User: The target is a CdiI immunity protein domain from Burkholderiaceae, and the binder is a nanobody. What is the site like?

Target sequence: MLPDRYPRMYEIFGAYLNQDYDLWGTTIPQIVCCYKEDSPREYHRELIDEIDQFMSEHPTDLDSAFEIEYDTGFSPTLWGYTTASFFEELKRLLRD

Starting binder: EVQLVESGGGVVQPGGSLRLSCAASGFKIRFSRMSWVRQAPGKGPEWVSSIGLFDGKTLYADSVKGRFTISRDNSKNTLYLQMNSLRPEDTALYYCAKENPFRGEILYSSQGTLVTVSS

Backbone model:
Amino acid sequence: MLPDRYPRMYEIFGAYLNQDYDLWGTTIPQIVCCYKEDSPREYHRELIDEIDQFMSEHPTDLDSAFEIEYDTGFSPTLWGYTTASFFEELKRLLRD
Amino acid sequence: EVQLVESGGGVVQPGGSLRLSCAASGFKIRFSRMSWVRQAPGKGPEWVSSIGLFDGKTLYADSVKGRFTISRDNSKNTLYLQMNSLRPEDTALYYCAKENPFRGEILYSSQGTLVTVSS
Repeated sequence: MLPDRYPRMYEIFGAYLNQDYDLWGTTIPQIVCCYKEDSPREYHRELIDEIDQFMSEHPTDLDSAFEIEYDTGFSPTLWGYTTASFFEELKRLLRD
Repeated sequence: EVQLVESGGGVVQPGGSLRLSCAASGFKIRFSRMSWVRQAPGKGPEWVSSIGLFDGKTLYADSVKGRFTISRDNSKNTLYLQMNSLRPEDTALYYCAKENPFRGEILYSSQGTLVTVSS
């Protein structure tokens, strides 16, 4: 629906953090490492910025907004996160 | 499980048209870079067309520009290739593919549907 606003989010959730995650690994850090190896380095900071923008636009509806827009078979709660805590961990991994 | 199932192949006369379909399951095509690839008898694979995951930008091989159109229907999770003004050189096994967004790696592909252009 809004790929032009959040293209970096579409890329990571469309190809890495989705129902085929095991192509890349069995833990969130492993999967994100594969994304970082494959993607241009400047995209990592752009993705951080997109996550921040998405969170700021959804201060009370973050879980539902993420689920509606990025229904890729990935669920933060199945990995032990809230959506907010997952986004914070993802930003941390992207910065490393 | 990821599946790509194509249909619409067949035998057609030169100058004719065919529409290929590729139904996807196990992933959403709106989040994917999708391509059509063909392989003529005794030849290696040849990229035909791609459609991008976020801008929907279409790209075509020079050999098919102006004759083929790639499109998708996200509600049906289906990719299409409209082939017009077909030539004998277009005879090939056509298959659809899901690609990595950052490199030219095919992650999944269909088995293929044969298109034969002959009089």

Model: It spans helices and adjoining loops. Every structure and binding outcome here comes from computation, not experiment. Numbering is sequential along each chain, with no antibody scheme. Each mutant is built on the best design so far, called the template.

User: Were the binder to carry K28I, how would it fare?

Model: Likely worse than the template. This CDR1 replacement trades a positive charge for a branched hydrocarbon. Neither design docks reliably, so contacts cannot explain the drop.

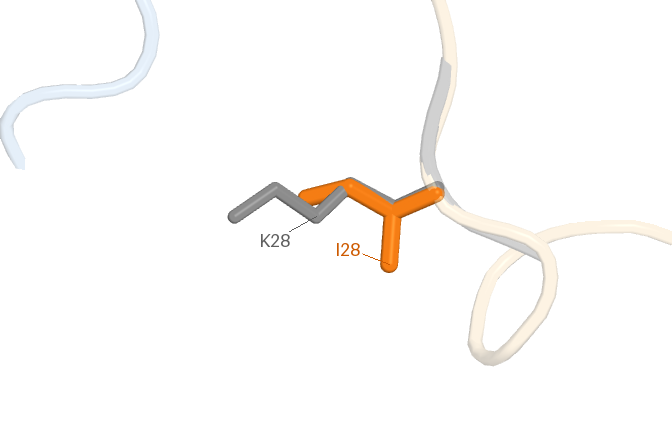
K28I is shown with no target residue nearby; close-ups use gray for old side chains, orange for new ones and blue for target residues. Throughout, dashed lines are the polar contacts of just the one model drawn; some don't hold up in repeat predictions, and the text doesn't count them.

User: Does F54E undermine the template?

Model: Yes, it is predicted to. An aromatic ring in CDR2 becomes an acid, with no dependable pose to interpret.

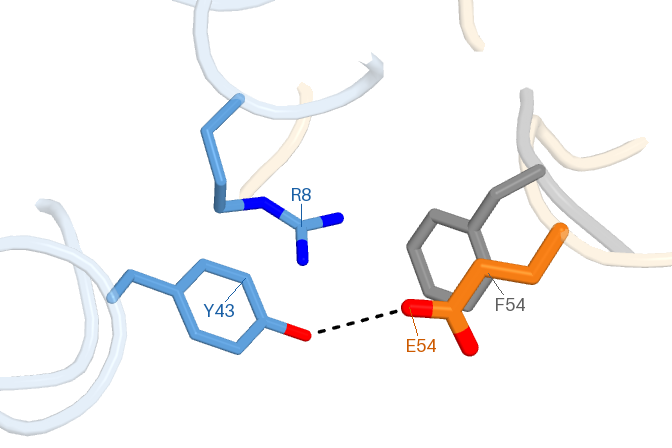
F54E is shown with target Arg8 and Tyr43.

User: Estimate whether F54M improves, impairs or maintains binding.

Model: It likely maintains predicted binding. Methionine keeps the position hydrophobic, and the binder's placement stays uncertain.

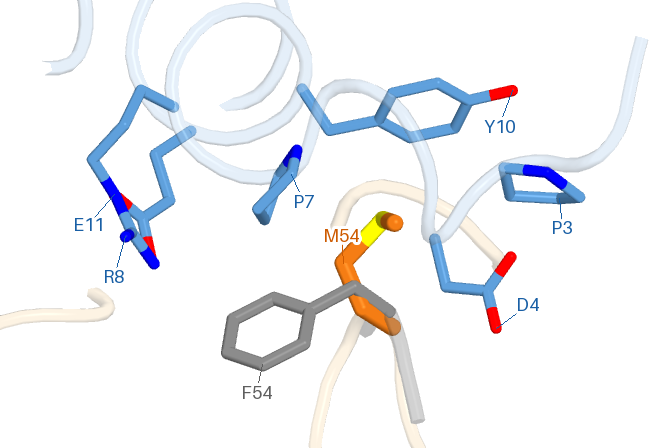
F54M is shown with target residues including Pro7, Arg8 and Glu11.

User: How would F102H fare?

Model: Likely on par with the template. A smaller, more polar ring in CDR3 leaves the docking unresolved.

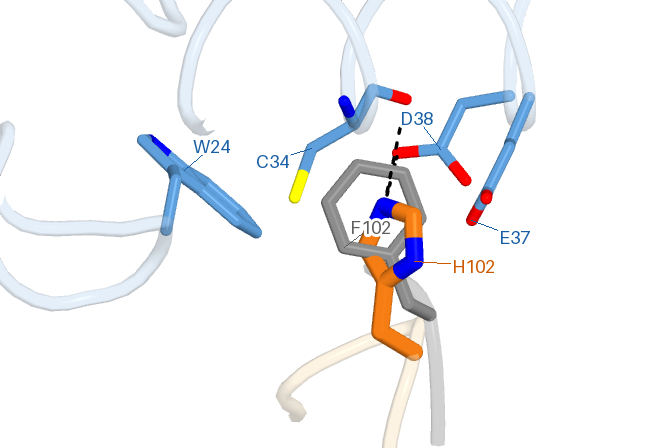
F102H is shown with target Trp24, Cys34, Glu37 and Asp38.

User: Does G26N+D55N+N100W set the template back?

Model: Yes, in the predictions. CDR1 loses a flexible glycine, CDR2 loses a charge and CDR3 gains bulk. Without a trustworthy pose, the cause is unclear.

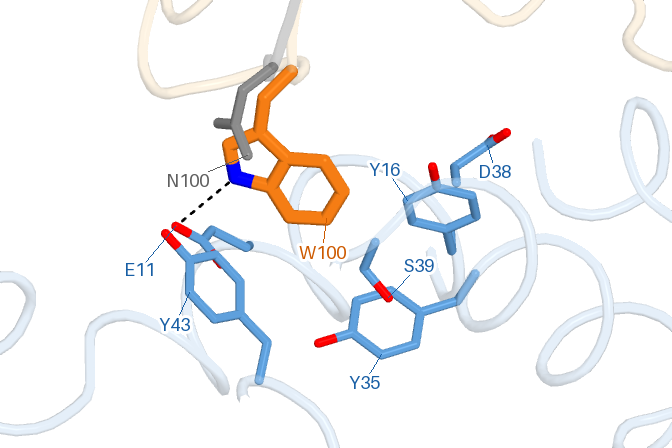
N100W is shown with target residues including Tyr16, Tyr35 and Tyr43.

User: What is the estimate for F54Y?

Model: It likely maintains modelled binding. Adding a hydroxyl to the ring does not settle where the binder sits.

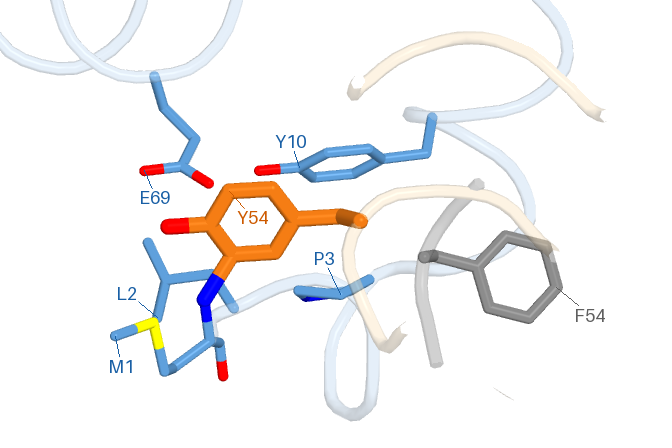
F54Y is shown with target residues including Pro3, Tyr10 and Glu69.

User: Were the binder to carry L53R+F102S+Y108K, how would it fare?

Model: Likely worse. Three hydrophobic or aromatic side chains in CDR2 and CDR3 become charged or small and polar, and no reliable pose emerges. The starting binder remains the template.

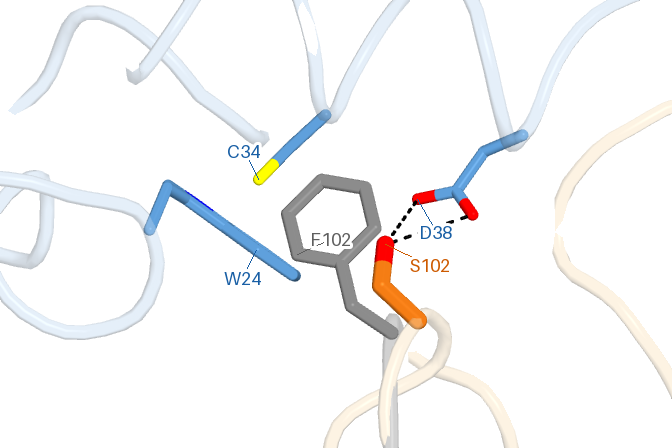
F102S is shown with target Trp24, Cys34 and Asp38.

User: Does Y108K alone undermine the template?

Model: No, it brings a large predicted gain and becomes the template. The binder now docks convincingly, with its Lys108, late in CDR3, forming a salt bridge to target Asp20. That charge pair plausibly anchors the pose. In the previous mutant, L53R, F102S or both apparently cancel the benefit.

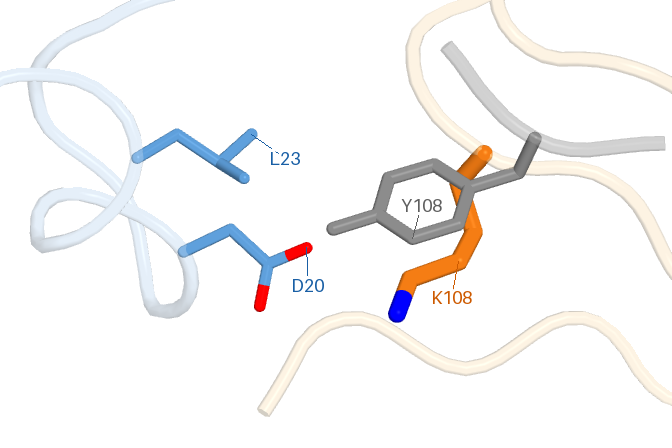
Y108K is shown with target Asp20 and Leu23.

User: Estimate the effect of F27H+K28R+R103N.

Model: Predicted binding holds about level, so the template stays. In CDR1, His27 rests against target Gly14, which Phe27 only grazes. Arg28 merely brushes target Asp71, giving up Lys28's hydrogen bond to the target Ile68 backbone and its packing on Thr72. In CDR3, Asn103 forfeits the salt bridge to target Asp38. Binder Gly26 and Arg30 also lose bonds to target Gln19 and Glu69. The contacts do not explain why these losses cost so little.

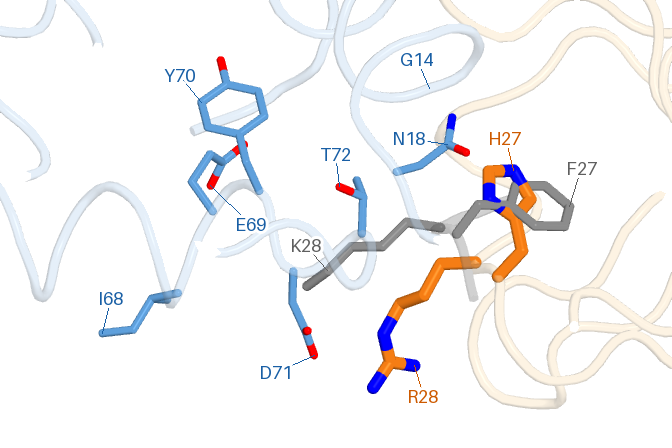
K28R and F27H are shown with target residues including Gly14, Ile68, Asp71 and Thr72.

User: How would K108T compare with the template?

Model: Likely worse. Threonine hydrogen-bonds to target Asp20 but cannot form the salt bridge, and binder Phe31 trades contact with target Gly14 for Thr72. A long, positive side chain seems to suit Asp20 better than a short, neutral one.

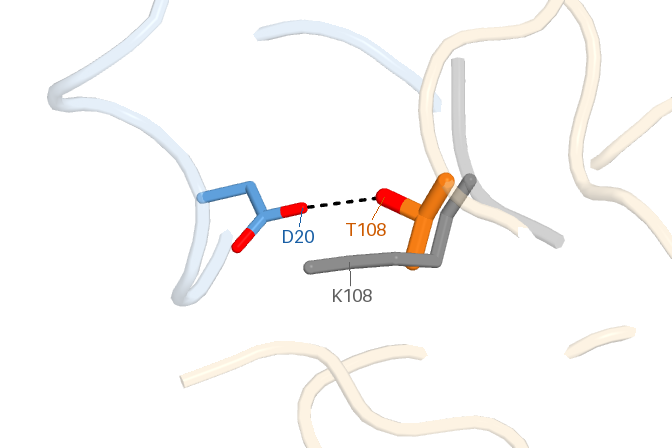
K108T is shown with target Asp20.

User: Does F31L undermine what the template does well?

Model: No, it is expected to keep pace, though it is not adopted. Either CDR1 side chain nestles against target Tyr10, Phe13, Gly14 and Tyr70, suggesting that hydrophobic bulk suffices without a ring. Binder Lys28 loses its bond to the target Ile68 backbone at little apparent cost.

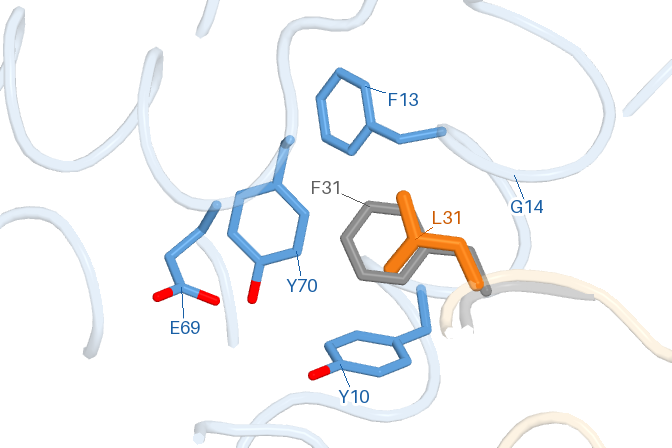
F31L is shown with target Tyr10, Phe13, Gly14, Glu69 and Tyr70.

User: Would P101M improve, impair or maintain binding?

Model: It is predicted to impair binding severely. Pro101 in CDR3 lies against target Glu11 and Ala15, whereas the mutant has no reliable pose. Proline's compact, rigid ring may hold the loop in a shape that flexible methionine cannot.

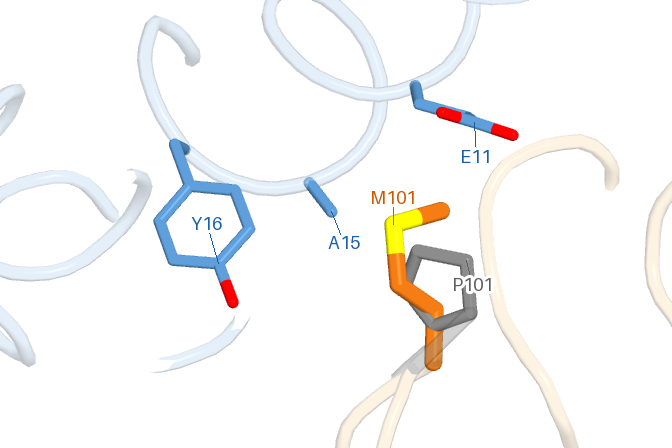
P101M is shown with target Glu11, Ala15 and Tyr16.

User: Were the binder to carry F102L+R103G+L107F, how would it fare?

Model: Likely far worse, and the docking becomes uncertain. In the template, Phe102 sits among target Glu11, Tyr16, Tyr35, Asp38, Ser39, Pro40 and Tyr43. Binder Arg103 forms a salt bridge with target Asp38, and binder Leu107 meets target Ala15 and Trp24. Lost packing, lost charge or crowding could each contribute, but this mutant cannot separate them.

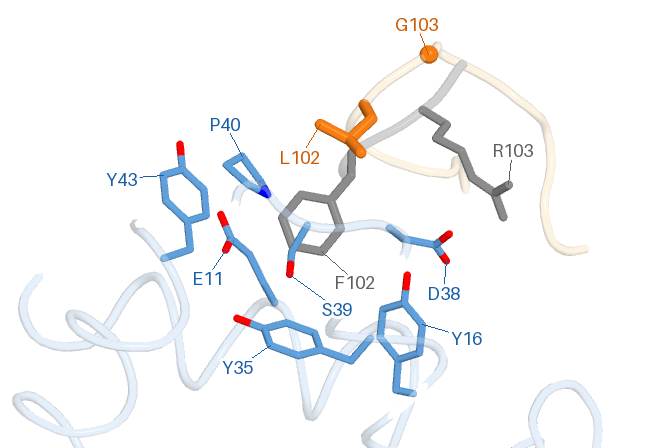
F102L and R103G are overlaid on the template's pose, with target residues including Tyr16, Tyr35, Asp38 and Tyr43.

User: Does R30K+K98Y+L107T undermine the template?

Model: Yes, it is predicted to. Binder Arg30 holds target Glu69 by a salt bridge and a hydrogen bond to its backbone, while lysine hardly reaches it. At the base of CDR3, Lys98's bond to the target Gly14 backbone gives way to one from Tyr98 to target Asp20. Binder Thr107 loses leucine's packing on target Ala15 and Trp24, only skimming Asp20 and Leu23. Any of these might account for the decline.

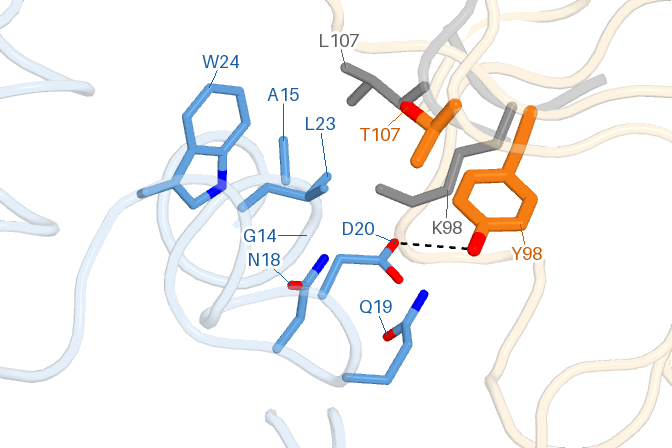
K98Y and L107T are shown with target residues including Gly14, Ala15, Asp20 and Trp24.

User: Estimate the effect of R33N+D55G+K108Y.

Model: Modelled binding falls sharply, and no dependable pose remains. Binder Arg33 and Asp55 have no consistent target partners, while Lys108 pairs with target Asp20. Restoring tyrosine is the likeliest cause, since Y108K alone is enough to establish the pose.

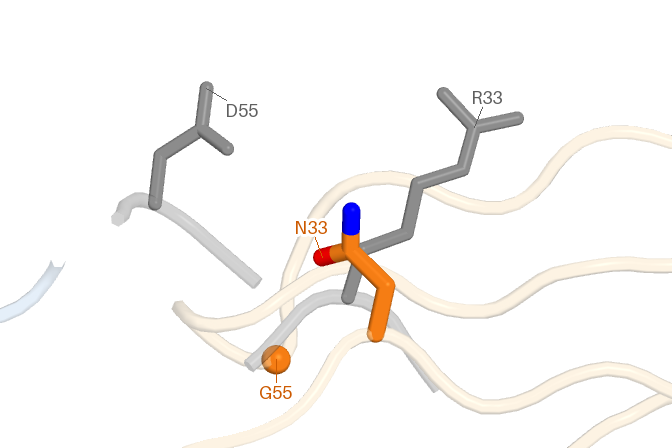
R33N and D55G are shown with no target residue close enough to draw.

User: How would E105D fare?

Model: Likely better, and it becomes the template, keeping Lys108. This CDR3 replacement shortens the side chain while preserving its charge. Neither version steadily touches the target, so contacts do not explain the gain; an effect on loop shape is possible.

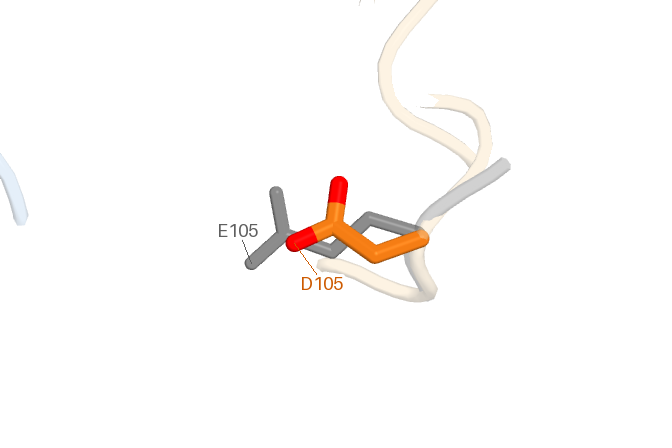
E105D is shown with no target residue close enough to draw.

User: Does R33N+G52E+F54E undermine this template?

Model: No, it is predicted to build on it, and all three replacements are kept. Binder Phe54 lies against target Asp4, Pro7 and Glu11, while Glu54 keeps the Pro7 contact and adds a salt bridge to target Arg8. Binder positions 33 and 52 make no lasting contact before or after. The new charge pair may help, but F54E alone fares worse in the starting binder, so any benefit seems to depend on an established pose or the accompanying replacements.

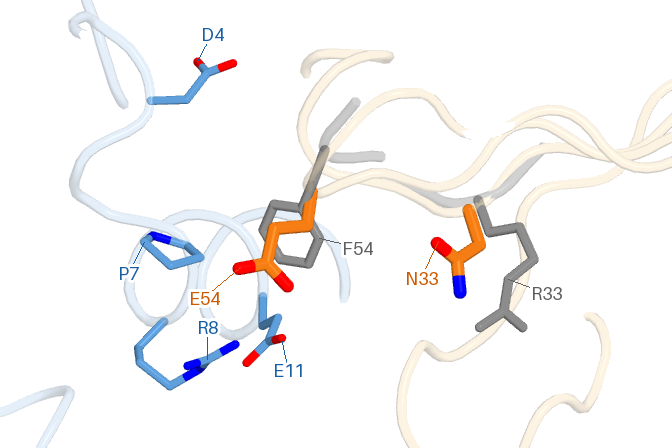
F54E and R33N are shown with target Asp4, Pro7, Arg8 and Glu11.

User: Which design is best overall?

Model: The one carrying R33N+G52E+F54E+E105D+Y108K. It has a confidently modelled interface and is predicted to bind far better than the starting binder.

Final binder: EVQLVESGGGVVQPGGSLRLSCAASGFKIRFSNMSWVRQAPGKGPEWVSSIELEDGKTLYADSVKGRFTISRDNSKNTLYLQMNSLRPEDTALYYCAKENPFRGDILKSSQGTLVTVSS

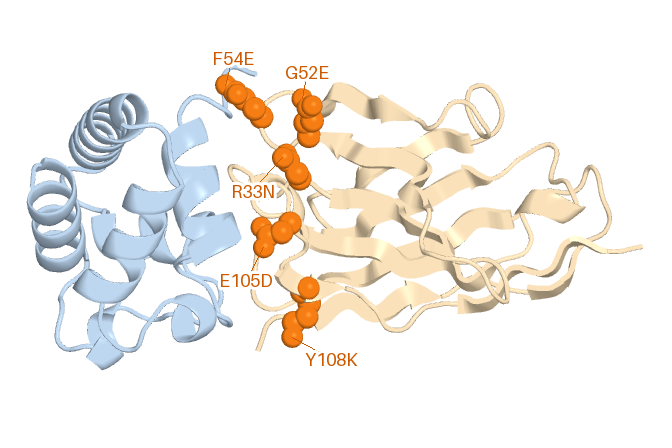
The whole final complex shows the target in pale blue, the binder in pale orange and side chains that differ from the start as orange spheres.

User: What does this target want from a binder?

Model: The predictions favor complementary charges around hydrophobic packing. The clearest preference is lysine at binder position 108, opposite target Asp20. Binder Arg30, Glu54 and Arg103 pair with target Glu69, Arg8 and Asp38, respectively, though their individual value is less certain, and one mutant loses both binder arginine bridges without falling behind.

In CDR3, the favored design has rigid Pro101 against target Glu11 and Ala15, aromatic Phe102 among target Tyr16, Tyr35 and Tyr43, and aliphatic Leu107 beside target Trp24. The shorter acid is preferred at binder position 105, despite making no steady contact. In CDR1, position 31 accepts phenylalanine or leucine against target Tyr10, Phe13 and Tyr70.

The predictions argue against tyrosine or threonine at binder position 108, methionine at 101, and the combined replacements F102L+R103G+L107F and R30K+K98Y+L107T, which disturb packing and charge pairing together.